# Side-chain replacements in an antibody Fv against a DUF4402 domain-containing protein

The target is a DUF4402 domain-containing protein, with the sequence: MSIQFSSGLRDHLLISGSFKSALDGGVIRIYAGTMPATANADSSSLTVLCTISLDATGTGLTWGSTVTAGILSKNTAEVWRGLIANTGTATFFRFMAISDTGAASTTDKRVQGTIGLVGADLNFSNVNLVAGDYRVIGSLNVTLPMV

The starting Fv (each chain numbered sequentially, with heavy and light residues prefixed H: and L: and target residues unprefixed) is: VH: QVQLVQSGAEVKKPGSSVKVSCKASGGTLSNHEVSWVRQAPGQGLEWMGWIIASSGAPNYAQKFQGRVIITADESSNTAYMELNSLKSEDTAVYYCAKELVKTLGGSEYYTYIGLGIWGQGTMVTVSS VL: DIVLTQTPLSLPVSLGDQASISCRSSQSRLGGNGYSNVHWYLQKPGQSPKLLIYKVSNRFSGVPDRFSGSGSGTDFTLKISRVEAEDLGVYFCSQLQEPDIITFGAGTKLELK

In silico complex, binder last:
């Protein structure tokens, strides 16, 4: 499974600006349950285990300002973490605007990917999250496919 | 083993500002929350906000938003709290306190233990 | 913000008594015993607060086993099985909520009759 871009993100990239300009200020929502088939699909009825923000403050995250070998990474000056709100098994994530509820949408700008122990879009050392603990995302990379 | 030492007591006039320092020794403030908590005479504890020195992005309690500035200097291992537009009701002891955490799986997953390390407190008296 | 309501505000005791202090949160705190971010602090006269109990029921290092915590949802309790003179002071419950905000209860003064 590879990282998915919502239609709104894809349209932005073709017409309006950069990946960074589309997504800066957003958060990462970590979900339990079955990942929707696309990033457009509704996730609002799924359990959000944890919302990752700047230092767990609710403040939006920024992507790095440099690209190396076609790869954009998280801003290395930021701590991307969240206080786990619900106990559960993490299965996928969305990078999305703070105001985005996860409802079905062709206009919201989203990145969606799998979470797992190995070979996922975002690998965790432990996918079993416990409410009240902290989760940190140390790295997250995206690229536009060359082919 | 980590100790927090705060700056000395201050007497201030209404409308002025105060800046309290909190220096750590025996360990670093980097990558850990340092909270500021105040206590008016005979009253309870009131959380004001926190900062992580390496991040530099503070988080404030709503009551103090706009009047408090929390900063940190990673190189001097010192956190600061500045409270502006002082009023007599700001008379209180101001504490800094450092979070403790326990790692559960590398640096990416940890449990919060609480504010385990406290400074000695700084009395700020606001009187005309 | 989540409001913590402590009862009683003052608790007169004799040495050797059992003491019980309640903390009620305005919103449910997930996780329960050992997991919810509800904590207890003791402030002795003239001292800074000290952490006693973290995550509802876990005793912090050096805290005697006569202190115990319990609770879930909105209701949390600190118990002292046999009060000693060194236990006198003000007890505060606190919580850590998303997005990483701390609040305290008003405190319970444990004092001699």
């Amino acid at each position: 499974m590879s990282i998915q871009f919502s239609s709104g993100l894809r349209d932005h990239l073709l017409i309006s600006g950069s990946f960074k300009s589309a997504l800066d200020g957003g958060v990462i929502r970590i979900y339990a349950g079955t990942m929707p088939a696309t990033a457009n699909a509704d996730s609002s009825s799924l359990t959000v285990l944890c919302t990752i923000s700047l230092d767990a403050t609710g403040t939006g995250l920024t992507w790095g300002s440099t690209v190396t070998a076609g790869i954009l990474s998280k801003n290395t000056a930021e701590v991307w973490r969240g206080l786990i709100a619900n106990t559960g098994t993490a299965t996928f994530f969305r990078f999305m605007a703070i105001s985005d509820t996860g409802a079905a949408s062709t206009t919201d700008k989203r990145v969606q990917g799998t979470i797992g122990l190995v070979g996922a879009d975002l690998n965790f050392s432990n996918v079993n999250l416990v409410a009240g603990d902290y989760r940190v995302i140390g790295s997250l990379n995206v690229t536009l496919p060359m082919v | 083993q980590v100790q927090l030492v705060q700056s000395g007591a201050e007497v201030k006039k209404p409308g002025s500002s105060v800046k309290v320092s909190c220096k750590a020794s025996g360990g670093t403030l980097s990558n850990h929350e340092v909270s500021w908590v105040r206590q008016a005479p005979g009253q309870g504890l009131e959380w004001m906000g926190w900062i992580i020195a390496s991040s530099g992005a503070p988080n404030y309690a709503q009551k103090f938003q706009g009047r408090v500035i929390i900063t940190a200097d990673e190189s001097s291992n010192t956190a600061y709290m500045e409270l502006n537009s002082l009023k007599s009701e700001d008379t209180a002891v101001y504490y800094c306190a450092k979070e403790l955490v326990k790692t559960l799986g590398g640096s990416e997953y940890y449990t919060y233990i609480g504010l385990g390390i406290w400074g000695q407190g700084t009395m700020v008296t606001v009187s005309s | 913000d989540i409001v913590l309501t402590q009862t009683p505000l003052s608790l007169p005791v004799s040495l050797g008594d059992q003491a019980s202090i309640s903390c009620r949160s305005s919103q449910s705190r997930l996780g329960g015993n050992g997991y919810s971010n509800v904590h207890w602090y003791l402030q002795k006269p003239g001292q800074s607060p000290k952490l006693l109990i973290y995550k509802v029921s876990n005793r912090f290092s050096g805290v005697p086993d006569r202190f115990s915590g319990s609770g879930s949802g909105t209701d949390f309790t600190l118990k002292i099985s046999r009060v000693e003179a060194e236990d006198l002071g003000v007890y505060f419950c606190s919580q850590l909520q998303e997005p990483d905000i701390i609040t305290f209860g008003a405190g319970t003064k444990l004092e001699l009759k």

All structures and all changes in binding described here come from computation, not from experiment.

1. The first round combines isoleucine in place of H:Leu104, leucine in place of H:Glu108, aspartate in place of H:Tyr109 and phenylalanine in place of L:Leu30. The variant ranks lower than the starting design, which remains the current lead. In CDR-H3, H:Glu108 had made a main-chain hydrogen bond with Val136, while H:Tyr109 lay against Ile84, Asn126, Asp133 and Arg135 and bonded to the Val130 backbone. The leucine simply rests against Val136, and the aspartate turns to a salt bridge with Arg135 and a bond to the Val136 backbone. New packing by H:Ile104 on Asp133 and L:Phe30 on Leu83 and Ala85 apparently fails to compensate.

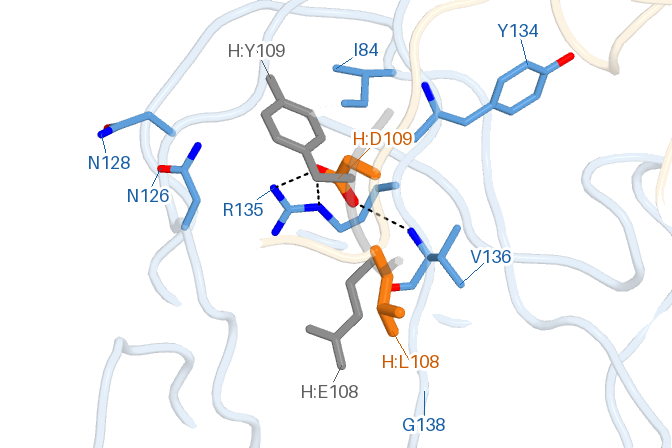
Aspartate in place of H:Tyr109 and leucine in place of H:Glu108 near Ile84, Arg135 and Val136, with old side chains gray, new ones orange and target residues blue. These views use one predicted model apiece and draw its polar contacts as dashes; the description keeps to bonds found in a majority of the models.

2. Threonine in place of H:Pro58 gives a predicted gain and is carried forward. The proline, in CDR-H2, had no stable contact with the target, and the threonine only grazes Thr57. Nearby, H:Ala57 settles against Asp55, while H:Trp50 and H:Ser55 lose their contacts with that residue. Removing the rigid proline may let this segment sit more comfortably against the target loop.

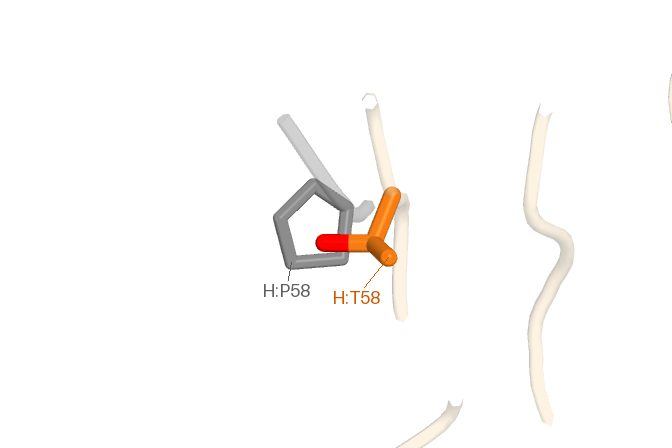
Threonine in place of H:Pro58, with no target residue near enough to draw.

3. With isoleucine in place of L:Leu30, the ranking is essentially unchanged, and the leucine is kept. This CDR-L1 residue only brushes Ala85, and the isoleucine finds no lasting partner, so that marginal contact seems to contribute little.

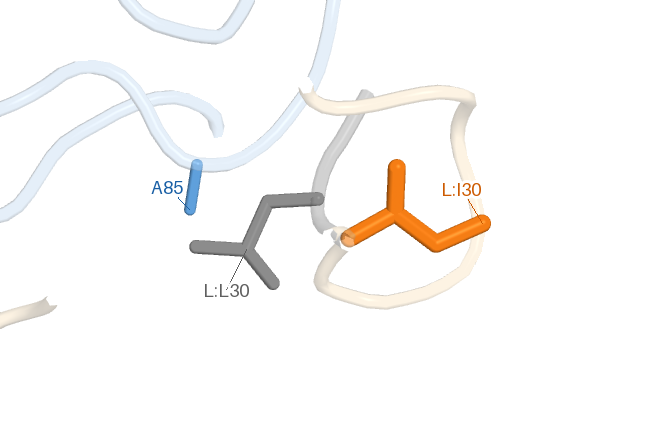
Isoleucine in place of L:Leu30, shown with Ala85.

4. Glycine in place of H:Ser107 produces a large predicted loss. Either residue makes only glancing contact with Val136, so the contacts do not explain the result. One possibility is that glycine loosens CDR-H3 just before the stretch that pairs with the target strand.

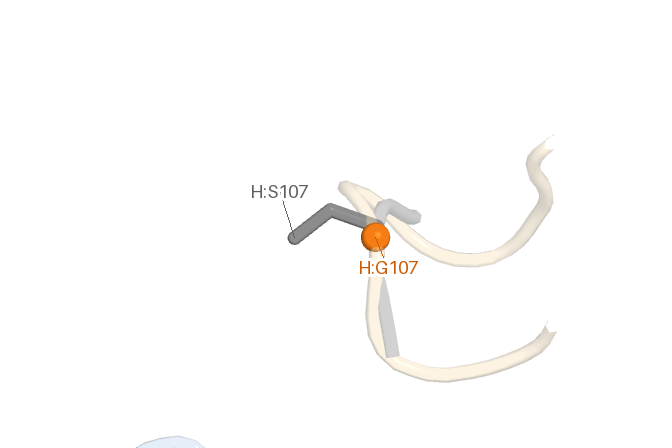
Glycine in place of H:Ser107, with no target residue within drawing range.

5. Glutamine in place of H:Glu33, together with isoleucine in place of H:Tyr110, is far inferior by the score. Both original residues engage Arg81, the CDR-H1 glutamate through a salt bridge and the tyrosine through a hydrogen bond. The neutral glutamine merely skims Asp55 and Arg81. The isoleucine keeps the main-chain bond to Tyr134 and lies against Tyr134 and Val136, but offers the arginine no polar group. Depriving Arg81 of these partners is a likely cause, although the replacements cannot be judged separately.

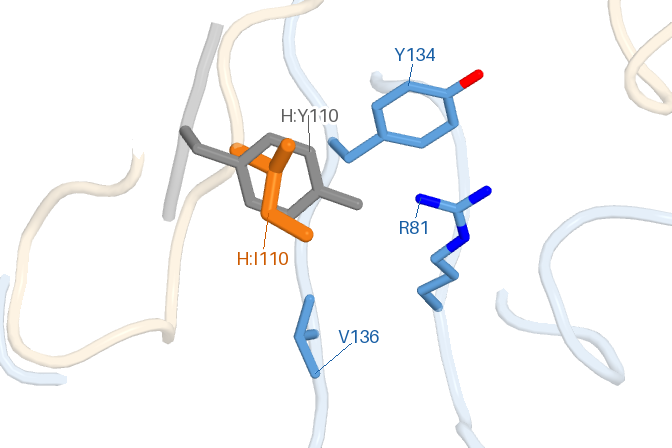
Isoleucine in place of H:Tyr110, with Arg81, Tyr134 and Val136.

6. Threonine in place of L:Gly32 ranks about level with the current lead and is not adopted. The glycine's faint contact with Thr87 disappears, while H:Tyr109 gains packing against Leu129. This part of CDR-L1 appears to accept a small side chain without profiting from it.

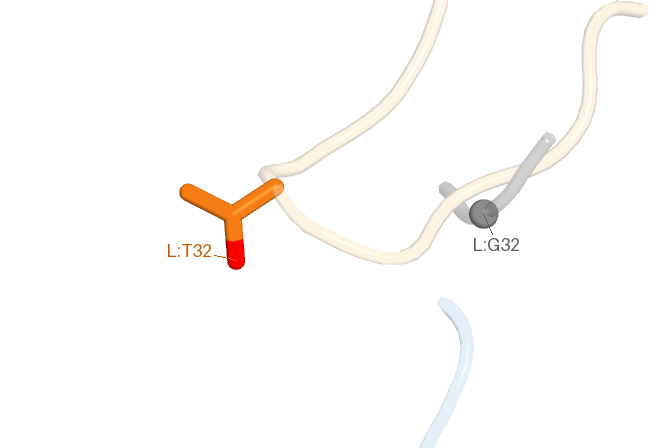
Threonine in place of L:Gly32, with the old binder overlaid on the new pose and no target residue close enough to show.

7. This round pairs arginine in place of H:Glu33 with histidine in place of L:Tyr35, and the result is a predicted loss. The new arginine lies against Tyr134 and hydrogen-bonds to it, but Arg81 loses its salt bridges to both H:Glu33 and L:Asp100. L:Tyr35 had only skirted Ala131 and Gly132, and the histidine makes no stable contact. The charge reversal is the more plausible cause, since it sets a positive group near a positive target residue.

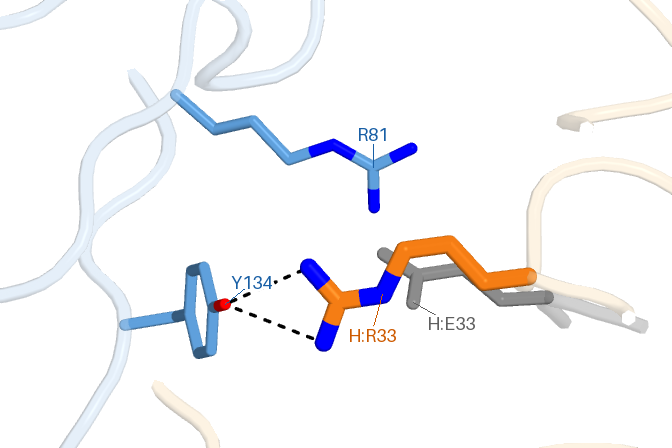
Arginine in place of H:Glu33, with Arg81 and Tyr134.

8. Asparagine in place of H:Ser107, lysine in place of H:Tyr109, leucine in place of L:Gly32 and methionine in place of L:Gln97 together rank far lower. The variant cannot be placed reliably on the target, so its contacts are unknown. Of the original residues, only H:Tyr109 was closely engaged, lying against Ile84 and Asp133 and bonding to the Val130 backbone. Its removal is a reasonable suspect, although round 4 shows that H:Ser107 is also sensitive.

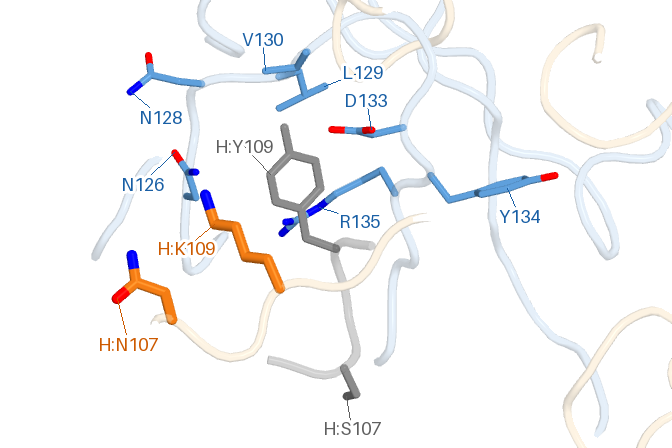
Lysine in place of H:Tyr109 and asparagine in place of H:Ser107, overlaid on the earlier design's pose near Leu129, Val130, Asp133 and Arg135.

9. Threonine in place of H:Tyr110, made alone, brings a large predicted loss. No dependable model of the complex emerges. The tyrosine had hydrogen-bonded to Arg81 and engaged Tyr134 through both packing and a main-chain bond. Threonine also carries a hydroxyl, but is probably too short to reach the arginine or to replace the surface of the ring.

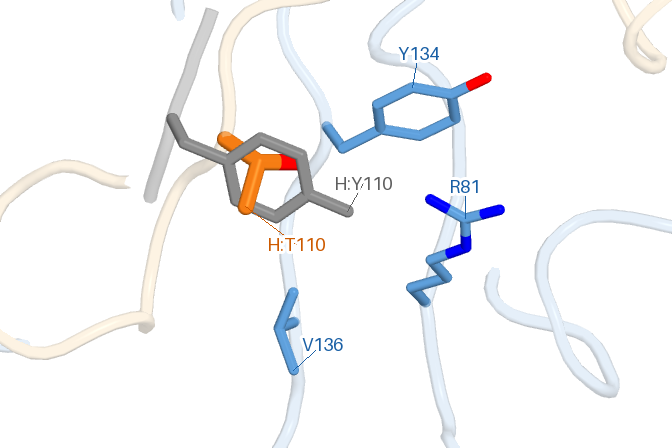
Threonine in place of H:Tyr110, shown with Arg81, Tyr134 and Val136.

10. A variant with phenylalanine in place of H:Leu104 and serine in place of H:Gly106 is superior by the score and becomes the current lead. Neither new residue contacts the target consistently, and the leucine had only grazed Asp133. Further along CDR-H3, H:Tyr109 gains packing against Leu129, and H:Thr111 against Asp133. The benefit may come from a better-ordered loop, but it cannot be assigned to either replacement.

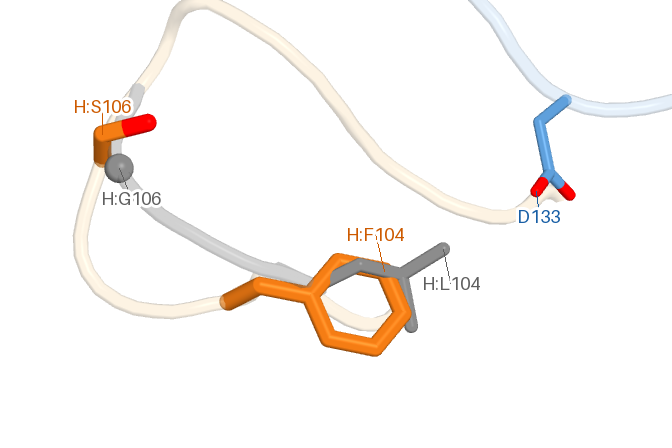
Phenylalanine in place of H:Leu104 and serine in place of H:Gly106, with Asp133.

11. Proline in place of H:Glu108 and aspartate in place of L:Gly31 send the design far down the ranking. Its position on the target is too uncertain to interpret. The glutamate had formed a salt bridge with Arg135 and a main-chain hydrogen bond with Val136, whereas the glycine only brushed Thr87 and Ala131. Proline lacks an amide hydrogen and restricts the backbone, so it could well disrupt pairing with the target strand.

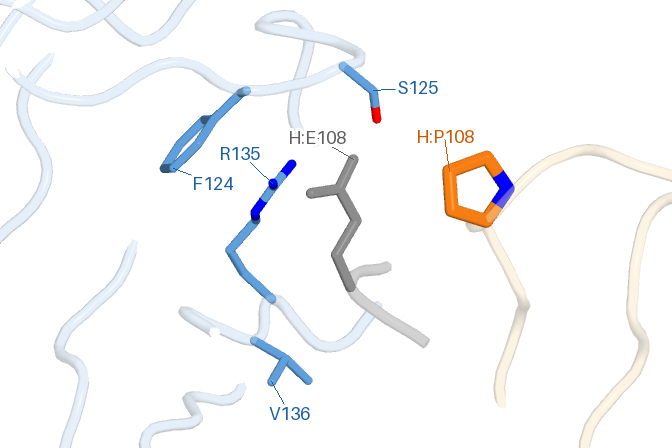
Proline in place of H:Glu108, overlaid on the earlier design's pose with Phe124, Ser125, Arg135 and Val136.

12. Glycine in place of H:Ser30 makes no appreciable difference to the score, and the serine stays. Neither residue has a persistent target contact from this CDR-H1 position, which fits the neutral result.

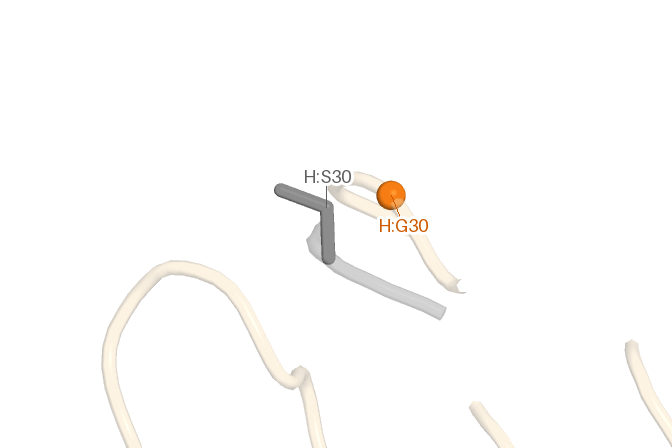
Glycine in place of H:Ser30, with no target residue near enough to appear.

13. Isoleucine in place of H:Thr111 and serine in place of L:Glu98 yield a predicted loss. The isoleucine still sits against Asp133 but, lacking a hydroxyl, gives up the threonine's hydrogen bond to it. In CDR-L3, the short serine scarcely reaches Leu83, against which the glutamate had rested. Either change could account for the decline, which new packing of H:Ile52 against Asp55 does not offset.

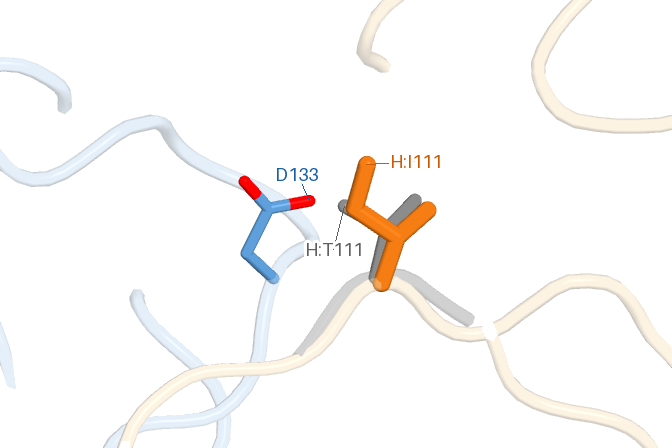
Isoleucine in place of H:Thr111, beside Asp133.

14. With aspartate in place of L:Leu96, the design is far inferior by the score. The leucine, in CDR-L3, nestles against Leu83 and Tyr134, and the variant gives no trustworthy bound structure. The likely explanation is that a carboxylate both forfeits this hydrophobic packing and is costly to bury away from water.

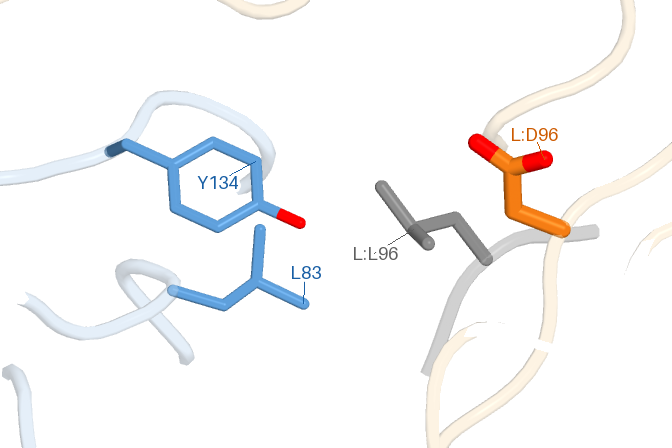
Aspartate in place of L:Leu96, with Leu83 and Tyr134.

15. This round introduces tyrosine in place of H:Thr103, aspartate in place of L:Gly31, glycine in place of L:Tyr35 and isoleucine in place of L:Val56. The variant ranks higher, and all four are carried forward. Their own contacts do not explain why: L:Gly35 lightly meets Ala131 and Gly132, and the others have no stable partner. Elsewhere, H:Glu108 gains packing against Val136 and a hydrogen bond to the Gly138 backbone, while H:Thr111 loses its packing against Asp133, suggesting an indirect effect on CDR-H3. The tolerance of L:Asp31 here also points to the proline as the main problem in round 11, although the surrounding sequence differs.

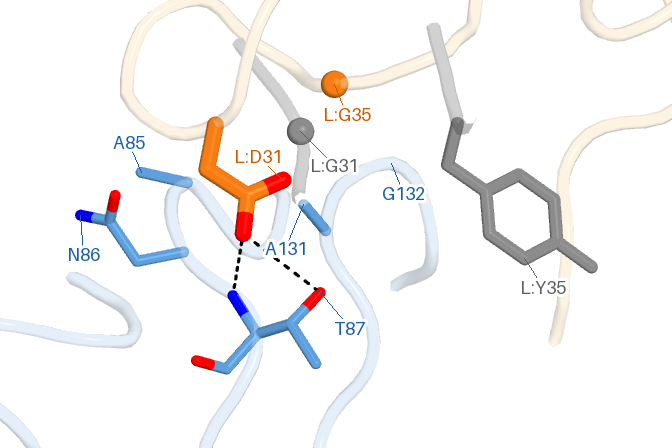
Glycine in place of L:Tyr35 and aspartate in place of L:Gly31, with the old binder overlaid on the new pose near Thr87, Ala131 and Gly132.

16. Asparagine in place of H:Ser106, phenylalanine in place of H:Tyr110, threonine in place of L:Ser36 and valine in place of L:Gln97 together give a large predicted loss. Phenylalanine preserves the contacts with Tyr134 and Val136, but lies against Arg81 without hydrogen-bonding to it. The other replaced residues touch the target lightly at most. H:Tyr109 also loses its bond to Val130, and H:Glu108 shifts contacts from Val136 and Gly138 toward Phe124 and Ser125. A need for the tyrosine hydroxyl would agree with rounds 5 and 9, but this round does not isolate it.

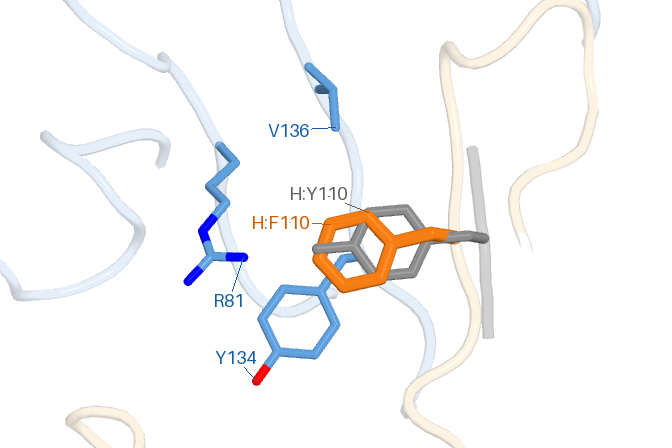
Phenylalanine in place of H:Tyr110, with Arg81, Tyr134 and Val136.

17. Leucine in place of H:Tyr109, combined with isoleucine in place of L:Ser36, ranks lower than the current lead. The tyrosine had rested against Ile84, Leu129 and Asp133, with hydrogen bonds to Asp133 and the Val130 backbone, whereas the leucine contacts only Arg135. The light-chain replacement removes just a faint contact with Ala131. Hydrophobic bulk alone therefore seems a poor substitute for a long aromatic side chain with a polar tip.

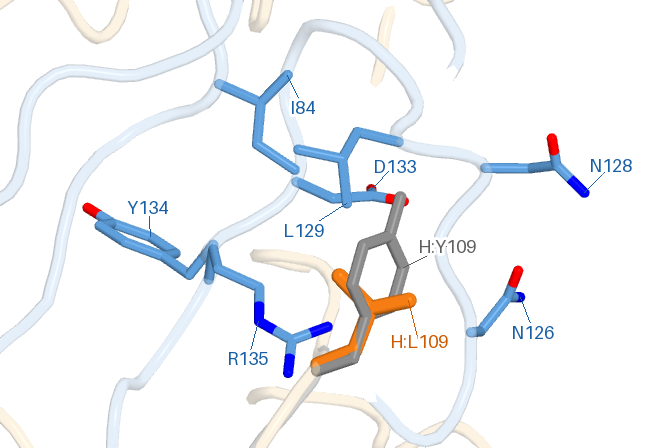
Leucine in place of H:Tyr109, near Ile84, Leu129, Asp133 and Arg135.

The best design overall is that of round 15, which ranks far higher than the start and has a confidently predicted interface. It carries H:Thr58 from round 2, H:Phe104 and H:Ser106 from round 10, and H:Tyr103, L:Asp31, L:Gly35 and L:Ile56 from round 15.

Its sequence is: VH: QVQLVQSGAEVKKPGSSVKVSCKASGGTLSNHEVSWVRQAPGQGLEWMGWIIASSGATNYAQKFQGRVIITADESSNTAYMELNSLKSEDTAVYYCAKELVKYFGSSEYYTYIGLGIWGQGTMVTVSS VL: DIVLTQTPLSLPVSLGDQASISCRSSQSRLDGNGGSNVHWYLQKPGQSPKLLIYKISNRFSGVPDRFSGSGSGTDFTLKISRVEAEDLGVYFCSQLQEPDIITFGAGTKLELK

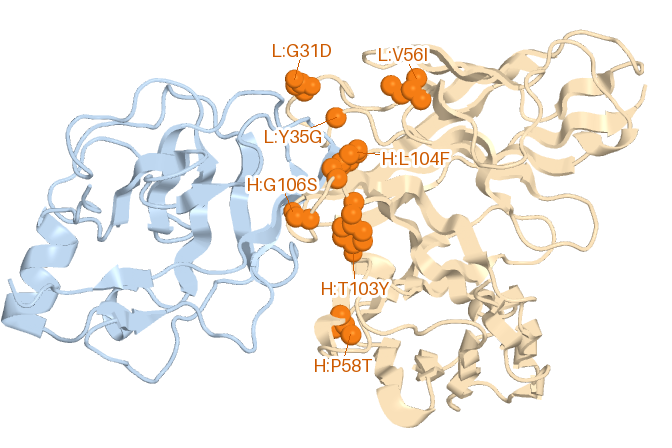
The whole final complex, with the target pale blue, the binder pale orange and the side chains that differ from the start as orange spheres.

The predictions favor a binder whose CDR-H3 runs along the target strand containing Tyr134 and Val136, paired through the main chain of H:Tyr110 and H:Glu108. Hydroxyl-bearing side chains suit this stretch: tyrosine at H:109 to lie against Ile84 and Leu129 while bonding to Val130 and Asp133, tyrosine at H:110 to reach Arg81, and probably threonine at H:111 for Asp133.

Around that core, they favor complementary charge and a nonpolar patch. H:Glu33 and L:Asp100 supply acidic partners for Arg81, and L:Leu96 covers Leu83 and Tyr134. L:Lys55 pairs with Asp133, L:Asn37 bonds to the Gly132 backbone and CDR-H2 rests against Asp55 and Thr57, although these contacts, like those of L:Asp100, are not directly tested.

The clearest replacements to avoid, each tested alone, are glycine at H:107, threonine at H:110 and aspartate at L:96. Combined replacements also argue against proline at H:108, a neutral or positive residue at H:33, and giving up either central tyrosine. All the predicted gains come from positions with little or no direct contact, so the favored approach is to preserve the core side chains and vary the loop residues around them.